# Fitting a helical minibinder to a bacterial ferredoxin

A leucine on a loop marks this site on a bacterial ferredoxin, with an arginine beside it and aromatic side chains on the neighbouring strands. The binder is a helical miniprotein of 69 residues. Every structure and binding verdict here comes from computation, not from experiment.

Target sequence: MSELPEVQPVEIVRHIFLFATPTKLKCTSDPELGKELWDYLKRRLQELGYGDPRRGGIHRTKADCLRVCERGPTVVVYPDGVWYHSMTTEKLERVIQEHLIGGEVVAEFVNRAPFRKLD

Starting binder: GKSLFSKGERRTILKILASLYILNLRDPEKSERYFRNLVRNFSESEKKEAREMFDEIIRTGDYYKYLNQ

Modelled complex:
Amino acid sequence: MSELPEVQPVEIVRHIFLFATPTKLKCTSDPELGKELWDYLKRRLQELGYGDPRRGGIHRTKADCLRVCERGPTVVVYPDGVWYHSMTTEKLERVIQEHLIGGEVVAEFVNRAPFRKLD
Amino acid sequence: GKSLFSKGERRTILKILASLYILNLRDPEKSERYFRNLVRNFSESEKKEAREMFDEIIRTGDYYKYLNQ
Repeated sequence: MSELPEVQPVEIVRHIFLFATPTKLKCTSDPELGKELWDYLKRRLQELGYGDPRRGGIHRTKADCLRVCERGPTVVVYPDGVWYHSMTTEKLERVIQEHLIGGEVVAEFVNRAPFRKLD
Repeated sequence: GKSLFSKGERRTILKILASLYILNLRDPEKSERYFRNLVRNFSESEKKEAREMFDEIIRTGDYYKYLNQ
């Protein structure tokens, strides 16, 4: 059994961040829904053969809020930088299948203004 | 030293920057656009801290440690 070298790159094809735990009370995220979505995401990726990011390069993270406080629960997918709002398990399933696995943004769920203003 | 970001925010930012590092190897201009978008509403001090975090990842190439929690 070879050991995994620390310097070997780990492929990142797509990485989904689920903002399941709000860091500010003004965010409208429901923590129970956030946990449900996180458990769903982990389970579905596992069932579809993407549970281990070393196989297929799909990474997942349960994250604290990054200043996208409106219309939660929110996810972002990198490297595309696409933010989705008002997540449910049904919407998350489409993001898994179409975007994480299929590589196509789910345009109808996109949050076009994910940060509070201020250009 | 003490970060301007909460511990959870910092962890999340580092994971995003790890993903951007991989993009940066192939398309630095796109990586920079996404970095700017990530920090667009941060304070100037926070933008500076995020930049320092990304520069360190770029300098070391040590991105994978942030992917394993």

The binder's first helix runs from that leucine, Leu66, across the target's Phe19 and Phe17 toward its His15 and Ile12. The second helix lies near the target's Pro79. Each mutant is made from the running best, initially the starting binder, and compared with it. Swaps always name binder residues.

## The edges of the site and the Leu66 loop

What does p.Arg11Glu do, at a first-helix arginine with no lasting target contact? Predicted binding is essentially unchanged. The glutamate finds no partner either, which may explain why reversing the charge matters little.

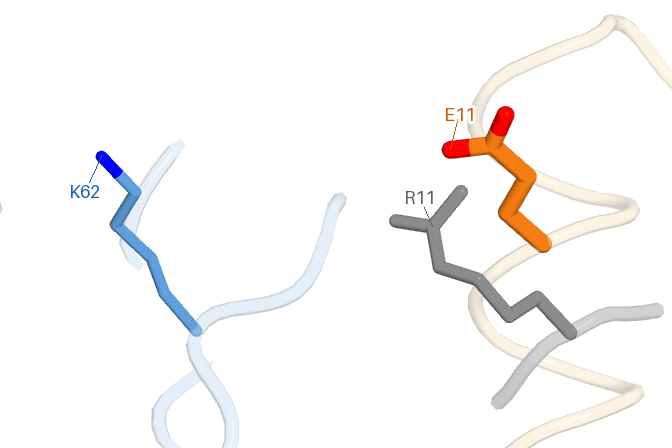
The swap p.Arg11Glu near the target's Lys62, with the old side chain gray, the new one orange and target residues blue. The close-ups each come from a single predicted structure, whose polar contacts are dashed; some don't hold up in repeat predictions, and the text doesn't count them.

What follows from p.Tyr64Phe, in a loop where the tyrosine rests against the target's Val7? The modelled interaction stays about as strong. The phenylalanine holds no steady contact, suggesting that the touch on Val7 is dispensable.

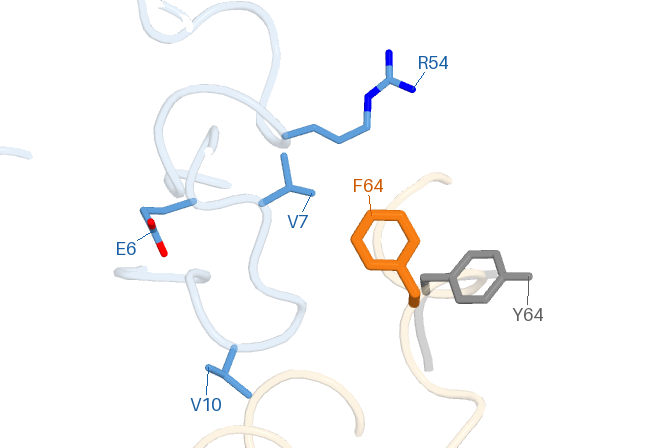
The swap p.Tyr64Phe with the target's Glu6, Val7, Val10 and Arg54.

How do p.Glu9Arg and p.Leu38Lys fare together? The binder's Glu9 lies against the target's Leu66 and forms a salt bridge with its Arg67, while Leu38, in the second helix, grazes the target's Tyr78 and Phe115. Predicted binding is reduced, and the mutant cannot be placed reliably. Repulsion from Arg67 or a charge in nonpolar surroundings could be responsible, but the swaps are not separated.

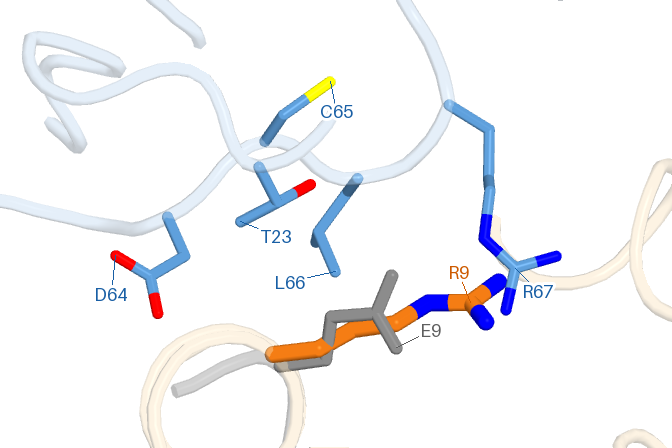
The swap p.Glu9Arg, laid onto the earlier design's pose, near the target's Asp64, Leu66 and Arg67.

What about p.Asn37Ser with p.Leu67Ile? The second-helix asparagine brushes the target's Phe115, and the loop leucine leans on its Ile12. Predicted binding holds about level. The serine has no stable contact, while the isoleucine meets the target's His15, perhaps trading one small contact for another.

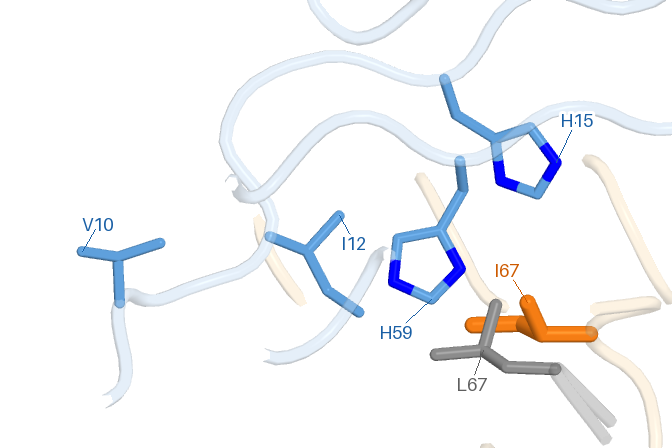
The swap p.Leu67Ile among the target's Val10, Ile12, His15 and His59.

What happens when p.Glu9His replaces the glutamate that meets the target's Leu66 and Arg67? There is no clear change in predicted binding. The salt bridge goes, but histidine fits against the target's Asp64, Cys65 and Leu66 and hydrogen-bonds to the Cys65 backbone, which plausibly compensates.

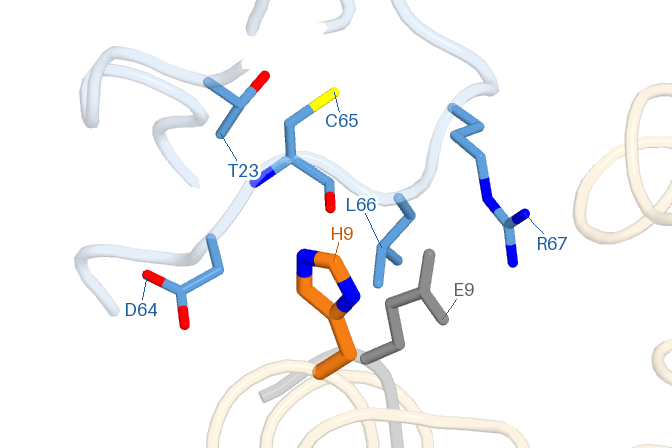
The swap p.Glu9His beside the target's Asp64, Cys65, Leu66 and Arg67.

## The aromatic face and its flanks

Where do p.Thr12Lys and p.Asn41Gln lead? The first-helix threonine nestles among the target's Phe19, Ala63 and Leu66, and the loop asparagine touches its Phe115. The modelled interaction gets weaker, with no dependable bound arrangement. A long, charged lysine probably suits that nonpolar spot poorly, although the glutamine may contribute.

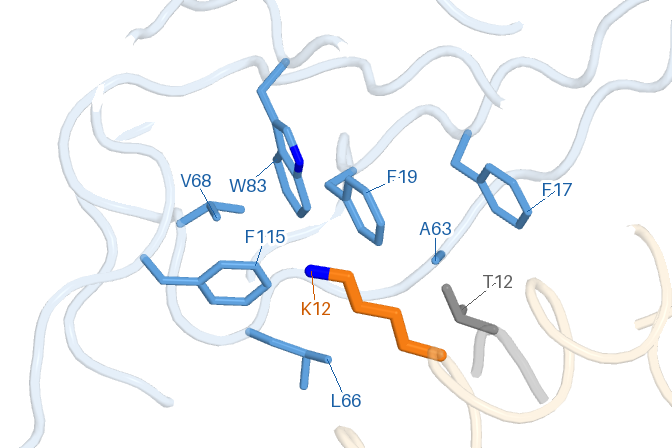
The swap p.Thr12Lys with the target's Phe17, Phe19, Ala63 and Leu66.

What comes of p.Asn37Phe and p.Leu38Tyr in the second helix? Both original residues skim the target's Phe115, and the leucine also skims its Tyr78. Predicted binding is reduced. The binder's placement becomes uncertain, so crowding by two adjacent rings is only a possible explanation.

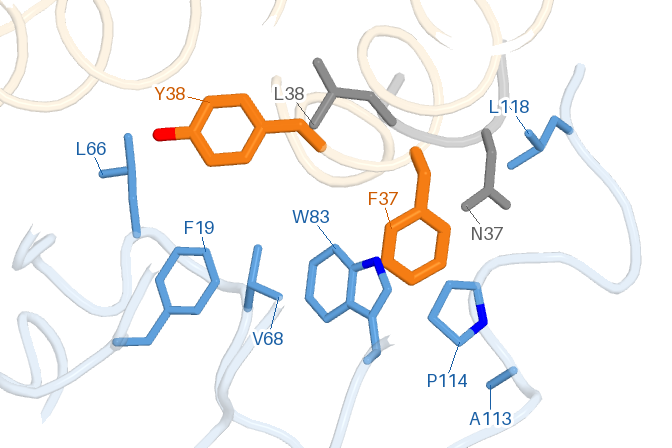
The swaps p.Leu38Tyr and p.Asn37Phe near the target's Phe19, Leu66, Trp83 and Leu118.

How does the binder respond to p.Glu46Met with p.Leu67Phe? The third-helix glutamate pairs with the target's Arg67, and the leucine contacts its Ile12. The pair leaves predicted binding much as it was. Methionine gives up the salt bridge and touches the target's Leu118, while phenylalanine spans its Ile12, His15 and His59. Gains and losses may cancel, or both may be minor.

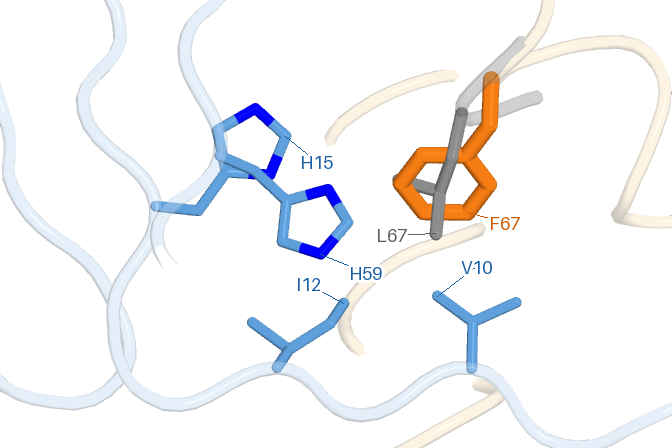
The swap p.Leu67Phe with the target's Val10, Ile12, His15 and His59.

What is the effect of p.Gly8Glu and p.Ile16Leu in the first helix? The glycine just reaches the target's Asp64, and the isoleucine sits against its Phe17 and Tyr78. The modelled interaction keeps roughly its strength. The glutamate brings a like charge near Asp64, and the leucine keeps Phe17 but loses Tyr78. A new hydrogen bond from the binder's Tyr34 to the target's Pro79 backbone may offset these costs.

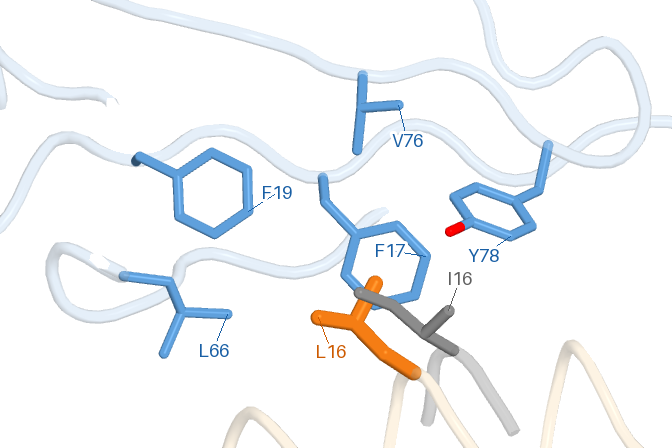
The swap p.Ile16Leu among the target's Phe17, Phe19, Leu66 and Tyr78.

And p.Leu67Tyr, at the leucine beside the target's Ile12? Predicted binding is about the same. Like phenylalanine, tyrosine covers the target's Ile12, His15 and His59. With branched and aromatic side chains faring alike, extra contact at this edge seems to add little.

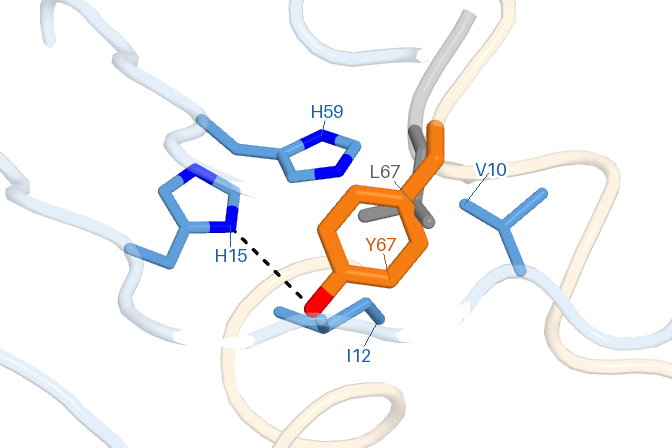
The swap p.Leu67Tyr near the target's Val10, Ile12, His15 and His59.

What do p.Ile13Leu and p.Asn41Tyr change, where the first-helix isoleucine meets the target's Leu66 and the asparagine its Phe115? The modelled interaction is neither clearly stronger nor weaker. The leucine only grazes Leu66 and the tyrosine stays with Phe115, so neither appears to add an anchor. The starting binder remains the running best.

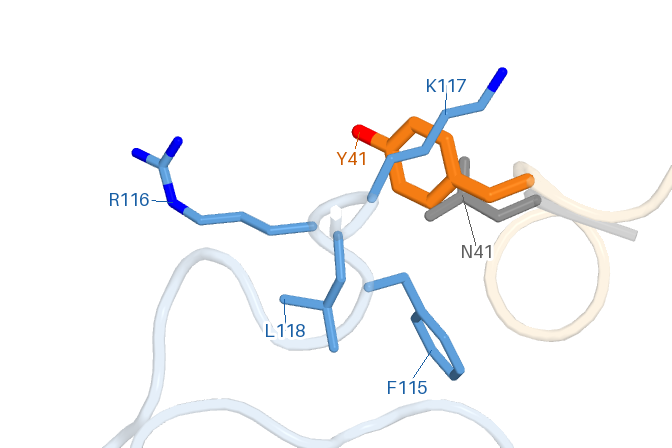
The swap p.Asn41Tyr beside the target's Phe115, Arg116, Lys117 and Leu118.

How does p.Ile16Lys fare alongside p.Arg40Met? The isoleucine lies on the target's Phe17 and Tyr78, whereas the second-helix arginine has no regular target partner. Predicted binding is reduced, and no trustworthy pose emerges. Burying a charge against the aromatic face is the likelier cause, though this mutant does not isolate it.

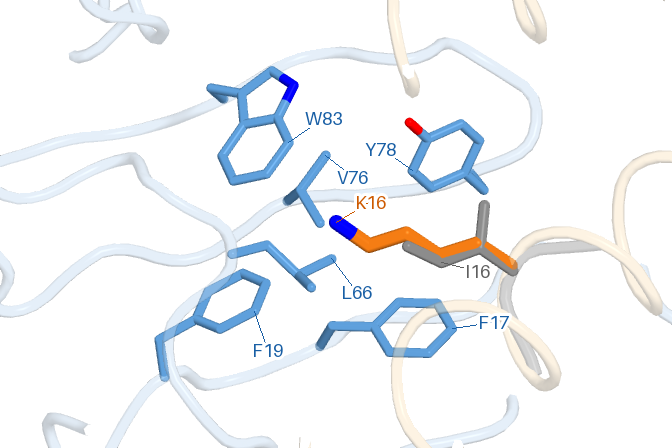
The swap p.Ile16Lys, laid onto the earlier design's pose, among the target's Phe17, Phe19, Tyr78 and Trp83.

## The binder's outer loop and first helix

What does p.Asp62Glu do to a loop position that makes no sustained target contact? Predicted binding is improved, and this mutant becomes the running best. The glutamate also stays clear of the target. The binder's Leu67 gains a contact with the target's Val10, but the contacts do not really explain the result.

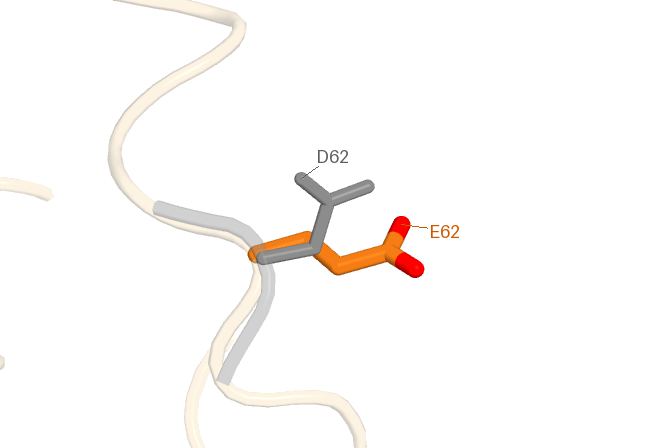
The swap p.Asp62Glu, with no target residue close enough to draw.

With the binder's Glu62 carried forward, what follows from p.Thr12Trp and p.Lys15Trp? The threonine now touches the target's Ala63 and Leu66 and hydrogen-bonds to its Asp64 backbone, while the lysine lies along its Phe17 and Thr61. The modelled interaction gets far weaker, leaving the binder without a reliable position. Two bulky rings probably keep the helix from seating, though their shares are unknown.

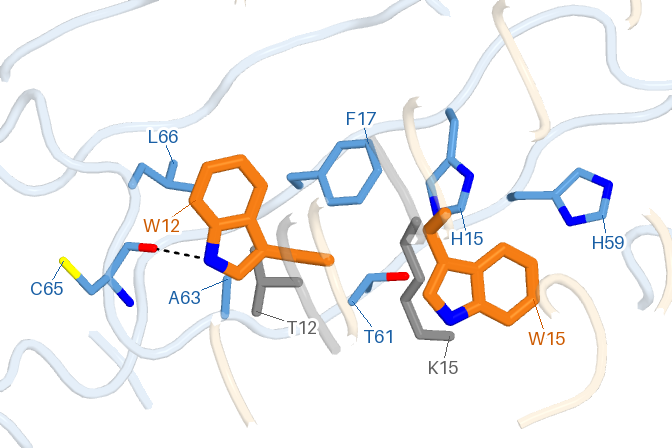
The swaps p.Thr12Trp and p.Lys15Trp with the target's Phe17, Thr61, Ala63 and Leu66.

What about p.Asn24Tyr, at a first-helix asparagine with no persistent target contact? This swap reduces predicted binding. The tyrosine finds no partner either. The binder's Tyr63 and Leu67 lose hold of the target's Val10, hinting at an indirect shift, but the cause is unclear.

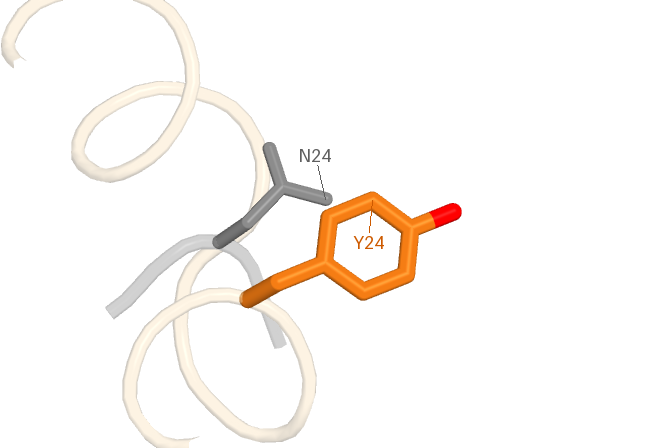
The swap p.Asn24Tyr, with no target residue within drawing range.

## Around the target's Tyr78 and His15

What happens when p.Ile13Leu is paired with p.Tyr34Asn? The isoleucine contacts the target's Leu66. The second-helix tyrosine now lies against the target's Tyr78, Asp80 and Gly81, hydrogen-bonding to the Asp80 backbone. Predicted binding is greatly improved, and both swaps join the running best.

The leucine keeps Leu66, while the asparagine stays against Tyr78 and hydrogen-bonds to the target's Pro79 backbone. Elsewhere, the binder's Phe5 reaches the target's Arg67, Arg11 forms a salt bridge with the target's Asp64, and Ile16 gains the target's Phe19. The binder's Leu67 loses its contacts, and its Lys15 leaves the target's Phe17. A smaller residue at position 34 may let the helices settle differently. Since p.Ile13Leu made little difference in its earlier pairing, the asparagine is the likelier driver, but neither swap is tested alone.

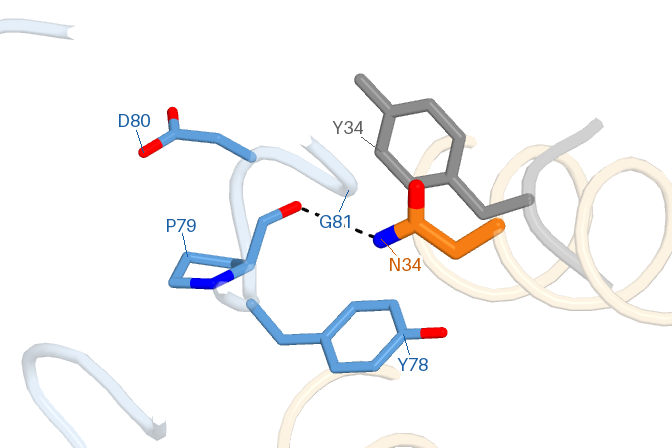
The swap p.Tyr34Asn beside the target's Tyr78, Pro79, Asp80 and Gly81.

How does p.Ser19Phe fare, where the first-helix serine touches the target's His15 and Phe17 and hydrogen-bonds to that histidine? The modelled interaction gets much weaker. The ring contacts the target's His15, Tyr78 and Pro79, but the hydrogen bond and the Phe17 contact disappear. This close approach seems to suit a small polar side chain.

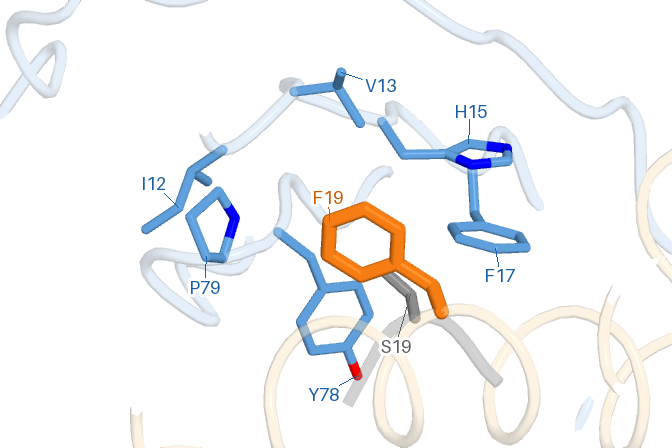
The swap p.Ser19Phe among the target's His15, Phe17, Tyr78 and Pro79.

## The interface as a whole

The best design overall carries p.Ile13Leu, p.Tyr34Asn and p.Asp62Glu. Its predicted binding is greatly improved over the start, and its interface is modelled with confidence.

Final binder: GKSLFSKGERRTLLKILASLYILNLRDPEKSERNFRNLVRNFSESEKKEAREMFDEIIRTGEYYKYLNQ

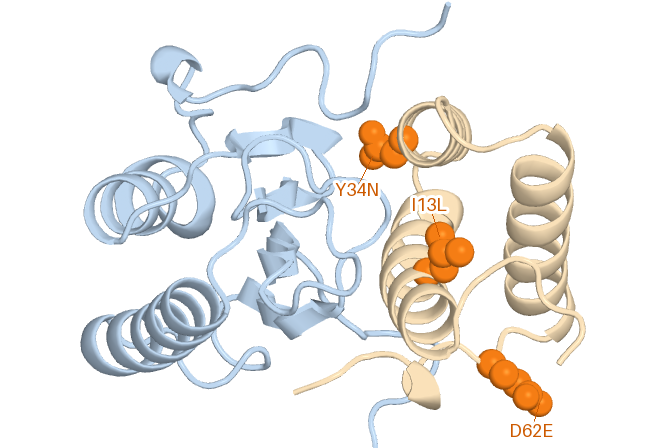
The final complex, with the target pale blue, the binder pale orange and the side chains changed from the start as orange spheres.

What does this target want from a binder? The predictions favor a closely seated first helix, with aliphatic side chains at binder position 13, against the target's Leu66, and position 16, against its Phe17, Phe19 and Tyr78. They favor small hydrogen-bonding residues alongside: the binder's Thr12 for the target's Asp64 backbone, and its Ser19 for the target's His15. On the second helix, they favor asparagine at position 34, bonding to the target's Pro79 backbone, at least with leucine at binder position 13.

Complementary charges border this core. The binder's Glu9 pairs with the target's Lys24 and Arg67, its Glu46 with that same arginine, and its Arg11 with the target's Asp64, although each tolerates a replacement in the starting binder. Binder positions 64 and 67 look permissive, while the preferences for its Glu62 and Asn24 have no clear contact explanation.

The predictions argue against a large ring at binder position 19. On the less direct evidence of paired swaps, they also disfavor positive charge at positions 9, 12, 16 and 38, and bulky aromatic pairs at 12 and 15 or at 37 and 38.